Sequence replacements in a minibinder directed at a Gigaspora histidine kinase

The target was a protein-histidine kinase from Gigaspora, and the sequence used may represent one domain of it. The site lay on a largely helical surface, where aliphatic side chains were interspersed with polar and charged ones.

Target sequence: MLSSEIKMNNSNWGWIKLHWSSNSIWLNTEIEILQQISNQISLTIFYKTLIEENLKKEVQIRAETIANKIKTQISANLSHGAIIGLISTFDQSTLTNDQKDTINIIQYASDSVLSIVNKILNVAKLETYQITSINTIFDLLEKVIEQL

Starting sequence of the 73-residue, three-helix binder: ESQEELLEELEEAIERLYEAVEKAGDDDPDLAEAALSVLEEAEEAQEFLKAFVEYLGDEDFEEFEEIFEEDEQ

Backbone model:
């Protein structure tokens, strides 16, 4: 039995195994063909993996762009200054304790919303730290194609 | 914090805003209007965040969770 390893990023992905009759001898040309087939399959898996990772990064970049735009809009609408602007028509000398409590509830809730928005959107940003590796992957792909 | 916990915290903040609207009531219409305005923005943010998480799919958050939490044996 002759086997050839399929690798992805220095990791074993799988094996191609060939079975021959017990009385037969493997020719060098047969070994070379198996190795070429194994290498082409490894290249195809590597390329497919790169495409999938690049599409995933592209979705993450688009999501971050949209998220930053919406984060800016939500922050402008819920900011401390915007809330003060909505309330600024109140006579400062006549605020009751109940009115002060209600204003504090509004401000606290607005700050909570902004904090939650930032937390959810920052999780998406953690996934974009790998953008720089895309150029490295394209360089490797170009070199592998040249070997074909 | 998981995205489920964060969305629960958001719903709690929205409930507090509903309480502020009711507390202001008809006796303080300018304050009730301010609370309603903030509530409306919070509800829009909630709708956006739910859609945003759904648009990204679980793969982004699932990959993030795998980095910080390992499968049980």
């Amino acid at each position: 039995m002759l086997s050839s390893e399929i690798k992805m990023n220095n990791s074993n992905w799988g094996w191609i195994k060939l079975h021959w009759s017990s009385n037969s001898i493997w020719l060098n040309t047969e070994i070379e063909i198996l190795q070429q087939i194994s290498n082409q399959i490894s290249l195809t898996i590597f390329y497919k993996t790169l495409i999938e990772e690049n599409l995933k990064k592209e979705v993450q970049i688009r999501a971050e762009t949209i998220a930053n735009k919406i984060k800016t809009q939500i922050s402008a609408n819920l900011s401390h200054g915007a809330i003060i602007g909505l309330i600024s028509t109140f006579d400062q000398s006549t605020l009751t304790n109940d009115q002060k409590d209600t204003i504090n509830i509004i401000q606290y809730a607005s700050d909570s919303v902004l904090s939650i928005v930032n937390k959810i959107l920052n999780v998406a940003k953690l996934e974009t730290y790998q953008i720089t590796s895309i150029n490295t992957i394209f360089d490797l792909l170009e070199k592998v194609i040249e070997q074909l | 914090e998981s995205q489920e916990e964060l969305l629960e915290e958001l719903e709690e903040a929205i409930e507090r805003l509903y309480e502020a609207v009711e507390k202001a009531g008809d006796d303080d219409p300018d304050l009730a209007e301010a609370a309603l305005s903030v509530l409306e923005e919070a509800e829009e943010a909630q709708e956006f965040l739910k859609a945003f998480v759904e648009y990204l799919g679980d793969e982004d958050f699932e990959e993030f969770e795998e980095i910080f939490e390992e499968d049980e044996q």

All structures and outcomes were computed predictions, and none was measured in the laboratory. Each trial was compared with the parent sequence, meaning the best design up to that point.

Trial 1. Binding was evaluated for E1D+K23M, which was predicted neither to help nor to hurt. At the binder's N-terminus, the shorter Asp1 lost the salt bridge to target Lys119. In helix 1, Met23 lay against target Ile105, whereas lysine had met Asp98. Either the salt bridge mattered little or new nonpolar contact offset its loss. The parent sequence was retained.

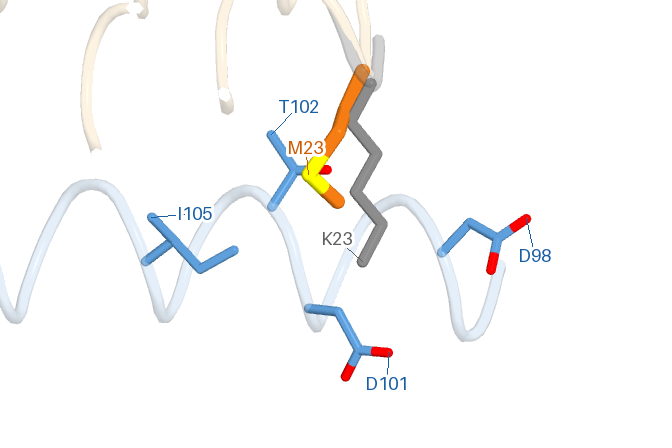
K23M near target Asp98 and Ile105, with the old side chain gray, the new one orange and target residues blue. In every panel, a dashed line is a polar contact in that particular model; a bond that most other predictions lack is treated as absent in the text.

Trial 2. The predicted outcome of F48L+L56T for engagement of the target was an improvement. In helix 2, Phe48 had rested on target Ile70, which the smaller Leu48 only grazed. Position 56 stayed marginal to target Ala124. The binder shifted and its Phe52 reached Ile70, suggesting that less bulk allowed a better seating. Both replacements were carried forward.

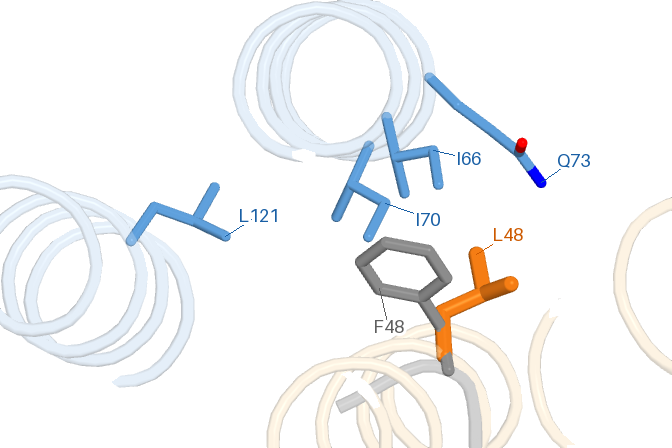
F48L with target Ile66, Ile70, Gln73 and Leu121.

Trial 3. With Q3V+A13H, the binder was predicted to hold the target just as firmly. In helix 1, Val3 met target Val123 as glutamine had, while His13 reached target Tyr108 and Ser112, improving on alanine's slight contact. The binder shifted, and its Tyr55 left target Ala63 as its Phe64 gained Ile70. These exchanges may have cancelled, and neither replacement was kept.

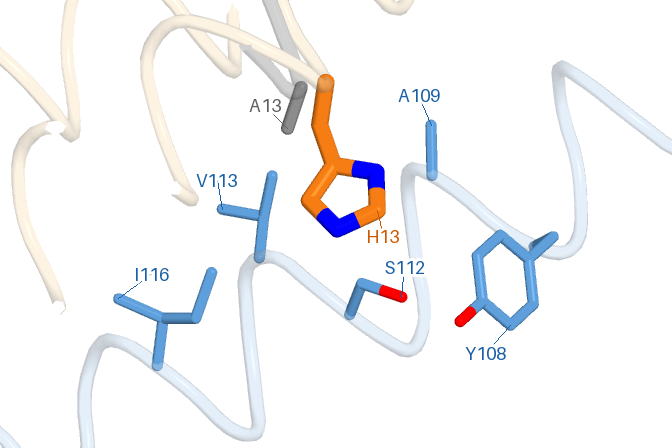
A13H with target Tyr108, Ala109 and Ser112.

Trial 4. The A20Y+D30S variant's predicted engagement with the target faded. Tyr20 in helix 1 pressed against target Ile105 and Ala109, where alanine had made little contact, but Ser30 in helix 2 largely lost aspartate's contact with target Phe90. The binder also moved. The bulky ring may have displaced it, or serine may have been too short. The variant was discarded.

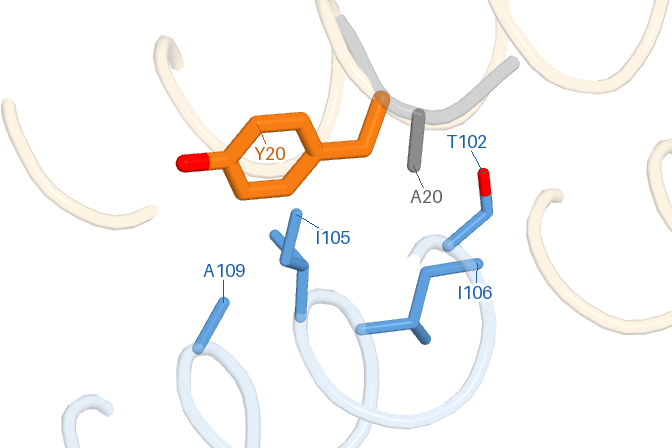
A20Y with target Thr102, Ile105, Ile106 and Ala109.

Trial 5. Following L17H+A35P+F68R, the binder was predicted to bind far more weakly, and it could not be placed reliably on the target. Binder Leu17 and Ala35 had both met target Ile106, while Phe68 in helix 3 had lacked a stable contact. A polar histidine in a hydrophobic patch and a proline within helix 2 were both plausible causes. None of the replacements was kept.

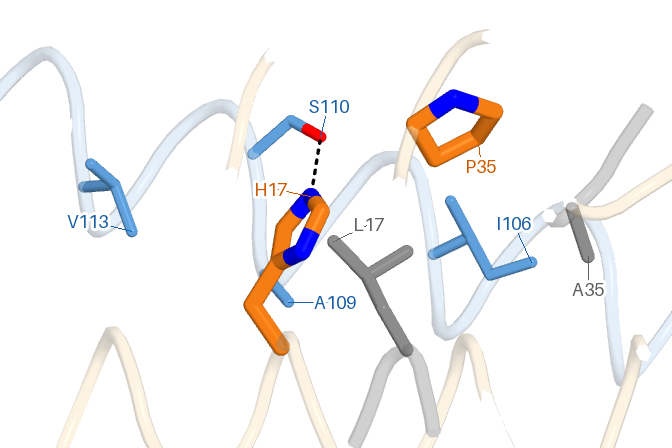
L17H and A35P with target Ile106, Ala109, Ser110 and Val113.

Trial 6. The complex between the target and the D30Q+L49A variant was predicted to be tighter than that of the parent sequence. Gln30 retained target Phe90 while shedding a charge. Ala49 in helix 2 gave up target Leu121 but kept Val117 and Ile120. Binder Leu6, Leu10 and Ala42 gained target Ile116, Val117 and Val113, respectively, so the smaller residue may have let the helices settle closer. Both replacements were adopted.

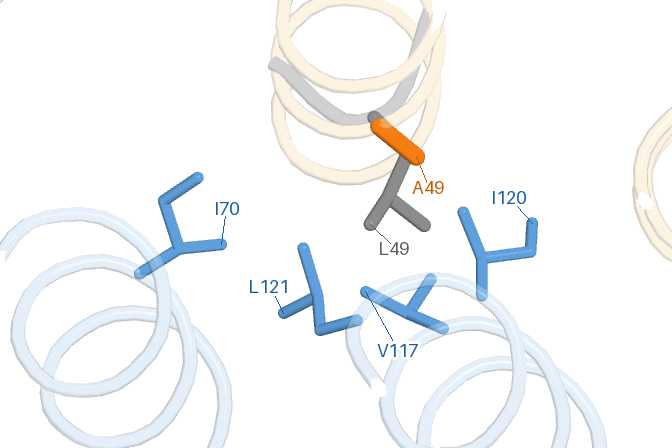
L49A with target Val117, Ile120 and Leu121.

Trial 7. Binding was evaluated for L17W+Q30M+T56V, which hurt predicted binding greatly. Trp17 added target Ser110 and Val113 to leucine's partners, Ile106 and Ala109. Met30 only brushed target Phe90, and Val56 remained peripheral. Binder Val38 and Glu41 lost target Ile106 and Leu78, and binder Asp27 approached the like-charged target Asp98. The large indole may have pried helix 2 away. The parent sequence was retained.

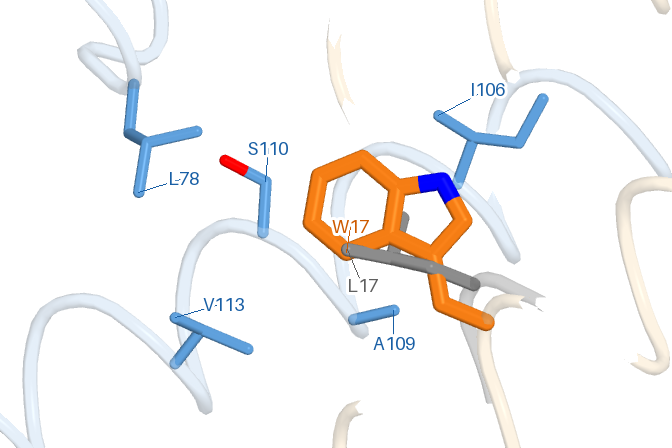
L17W with target Ile106, Ala109, Ser110 and Val113.

Trial 8. The predicted outcome of L6I+A13R was a loss. In helix 1, Ile6 kept target Ile116, Lys119 and Ile120 and added Val123, while Arg13 formed a new hydrogen bond to target Ser112. However, binder Leu10 and Ala42 lost target Val113, and Ala35 lost Ile106. The local gains seemed to come at the expense of central packing, and the pair was dropped.

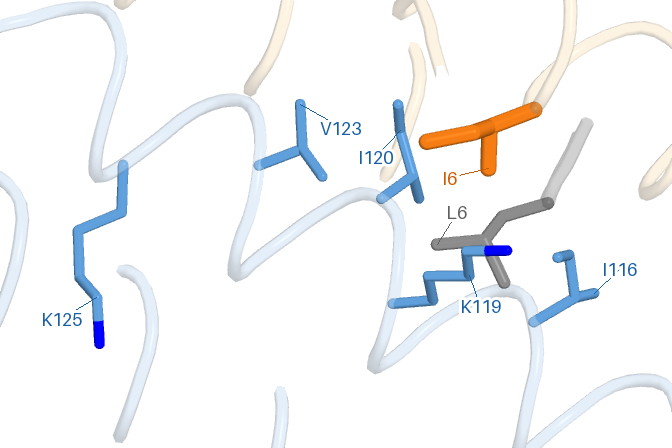
L6I with target Ile116, Lys119, Ile120 and Val123.

Trial 9. With L6I+R16D+E65Q, the binder was predicted to hold the target less firmly. Ile6 this time lost target Ile116, position 16 remained marginal, and neutral Gln65 in helix 3 forfeited the salt bridge to target Arg62. A second loss involving L6I hinted that a β-branched residue fitted poorly there, although it was never tested alone. The variant was set aside.

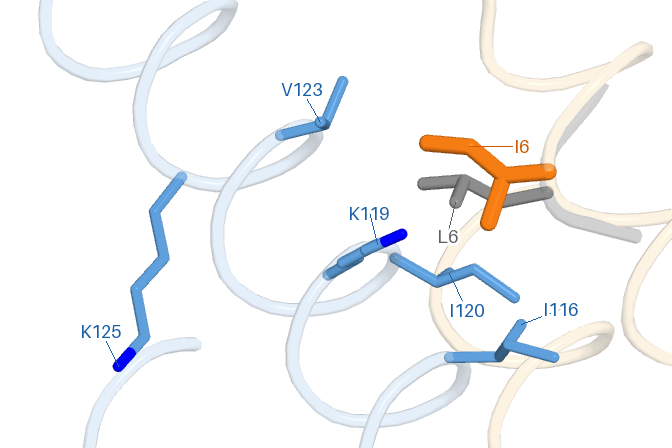
L6I with target Ile116, Lys119 and Ile120.

Trial 10. The F64Y+E72L variant's predicted engagement remained steady. In helix 3, Tyr64 lost phenylalanine's contact with target Ile66. Leu72 exchanged a salt bridge to target Lys69 for nonpolar contact with Lys69, Ile70 and Gln73, which may have balanced the losses. The parent sequence was unchanged.

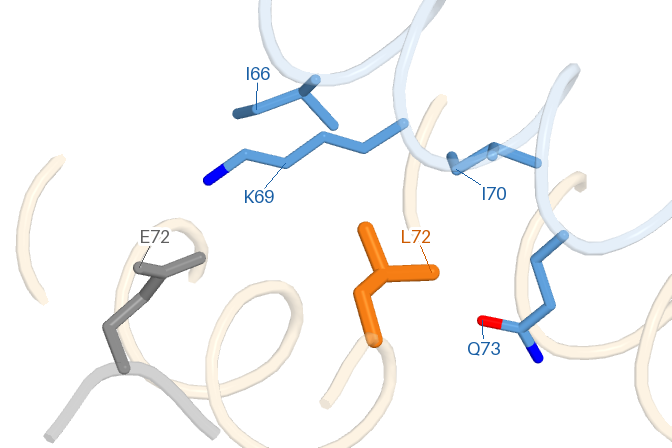
E72L with target Lys69, Ile70 and Gln73, the old binder superimposed on the new pose.

Trial 11. Following L7F+S37T, the binder was predicted to bind more strongly. Phe7 in helix 1 met target Ile120, as leucine had, but with a broader side chain. Thr37 in helix 2, a methyl group larger than serine, made fuller contact with target Leu86. Binder Phe52 also gained target Ala124 and Lys125. Either enlargement could have improved hydrophobic burial, and both were carried forward.

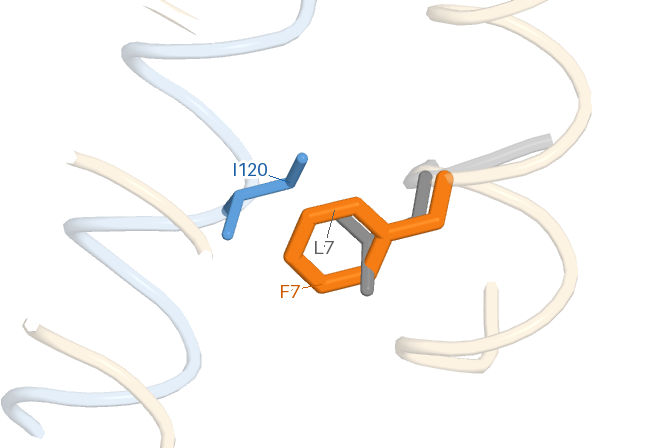
L7F with target Ile120.

Trial 12. The complex between the target and the L31I+A34L+E41N variant was predicted to be tighter than that of the parent sequence. Along helix 2, Ile31 added target Ile103 to Gln99 and Thr102. Leu34 extended beyond alanine's partner, target Leu86, to Ile87, Phe90 and Ile106. Asn41 lost a hydrogen bond to target Asn77 but stayed against it and Leu78. Better filling of the hydrophobic patch was a plausible explanation, though no replacement was isolated. All three were adopted.

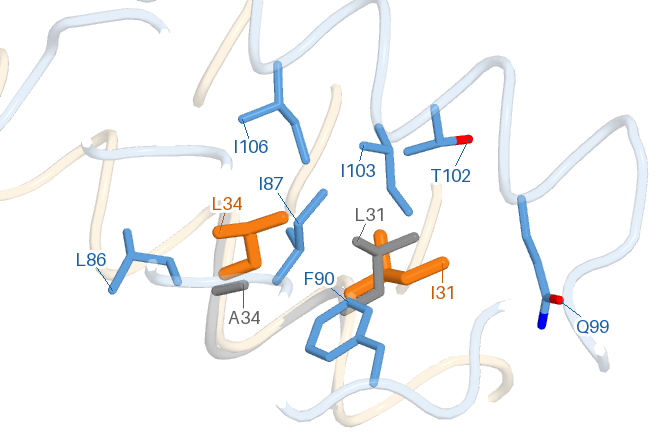
L31I and A34L with target Leu86, Ile87, Phe90, Ile103 and Ile106.

Trial 13. Binding was evaluated for A35F+N41H+A49T, which hurt predicted binding. Phe35 added target Ile103 to Ile106, while His41 and Thr49 kept their predecessors' partners. Binder Gln3 lost its hydrogen bond to the backbone of target Ile120, and Leu6 and Asp28 lost target Ile116 and Gln99. Extra bulk along helix 2 may have lifted other parts of the binder. The variant was discarded.

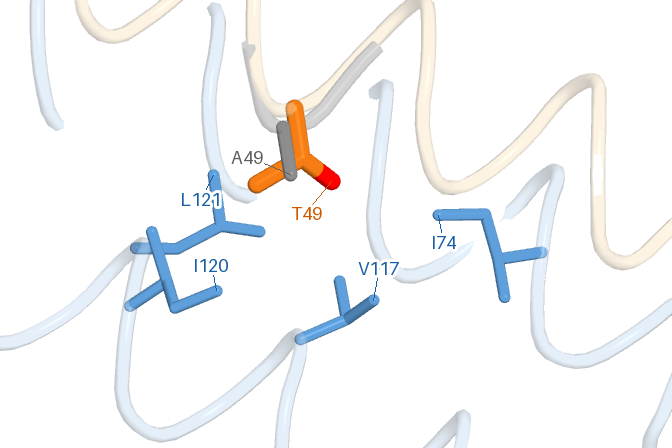
A49T with target Ile74, Val117, Ile120 and Leu121.

Trial 14. The predicted outcome of L10I+A35L was a loss. In helix 1, Ile10 kept target Ile116 but lost Val113 and Val117, perhaps because its branching limited its reach. Leu35 met only target Ile106, as alanine had, and the hydrogen bond from binder Gln3 again disappeared. The parent sequence was retained.

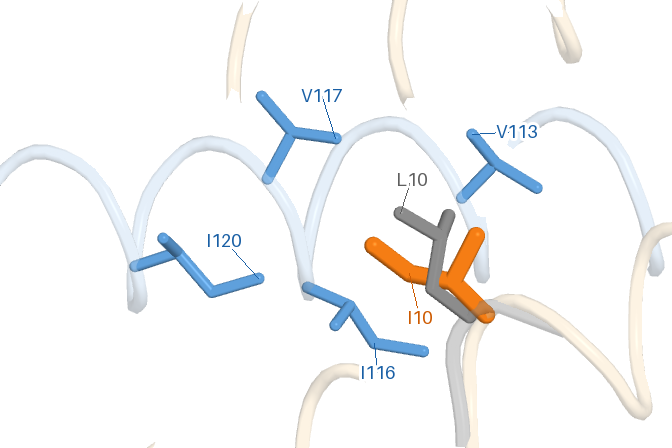
L10I with target Val113, Ile116 and Val117.

Trial 15. With Q3L+D28N+D58E, the binder was predicted to hold the target just as firmly. Leu3 traded the backbone hydrogen bond for nonpolar contact with target Ile120. In the loops, Asn28 still touched target Gln99 without hydrogen bonding, and position 58 had no stable contact either way. Binder Glu72 also lost its salt bridge. These polar links appeared dispensable, but the variant was not adopted.

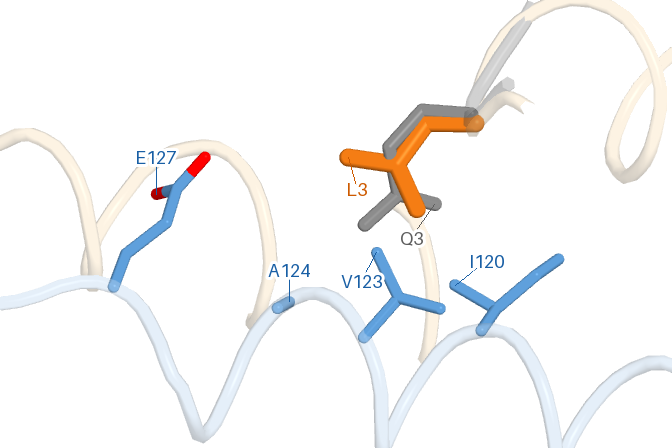
Q3L with target Ile120 and Val123.

Trial 16. The I14L+I31A+E44D variant's predicted engagement faded sharply. Leu14 in helix 1 made fuller contact with target Val113. However, Ala31 lost target Gln99, Thr102 and Ile103, meeting only Phe90, and the shorter Asp44 in helix 2 lost its hydrogen bond to target Gln73. Binder Asp28 also left Gln99, suggesting that truncating position 31 loosened this end of the interface. The variant was dropped.

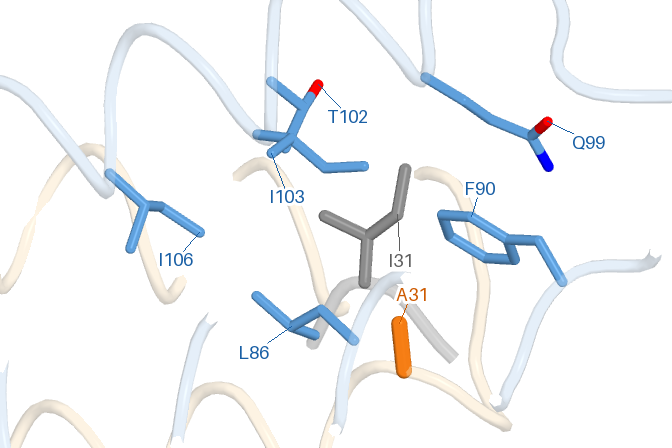
I31A with target Phe90, Gln99, Thr102 and Ile103.

Trial 17. Following Q3L+R16L, the binder was predicted to bind as strongly as before. Leu3 again replaced the hydrogen bond with nonpolar contact at target Ile120. Leu16 lay against target Tyr108 and Ala109, whereas arginine had only skimmed Ala109. Added hydrophobic contact here apparently offered little, and the parent sequence was retained.

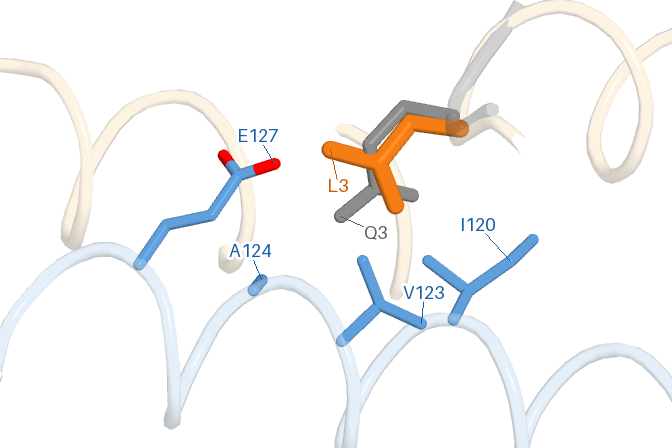
Q3L with target Ile120, Val123 and Ala124.

The best design was that of trial 12, carrying L7F+D30Q+L31I+A34L+S37T+E41N+F48L+L49A+L56T. Its interface was modelled with confidence, and its predicted binding was far better than that of the starting design.

Final sequence: ESQEELFEELEEAIERLYEAVEKAGDDDPQIAELALTVLENAEEAQELAKAFVEYTGDEDFEEFEEIFEEDEQ

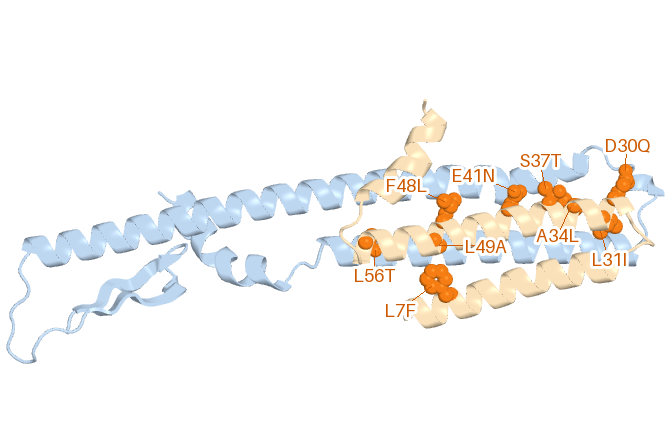
The final complex, with the target pale blue, the binder pale orange and side chains differing from the start shown as orange spheres.

Overall, the predictions favored a closely fitted hydrophobic face, although replacements were always tested in combination. In helix 1, they favored leucine at binder positions 6, 10 and 17 and phenylalanine at 7, covering the target from Ile106 to Ile120. In helix 2, they favored the aliphatic Ile31, Leu34 and Val38 against the patch around target Leu86, Phe90, Ile103 and Ile106, with alanine at 35 and 49 and Leu48 beside a broadly engaged Phe52. Helix 3 supplied aromatic contact with target Ile66 and Ile70 and a salt bridge from Glu65 to target Arg62. Binder positions 3, 28 and 72 tolerated the loss of polar bonds. The predictions disfavored variants with isoleucine at 6 or 10, histidine or tryptophan at 17, tyrosine at 20, alanine at 31, or proline or bulky residues at 35.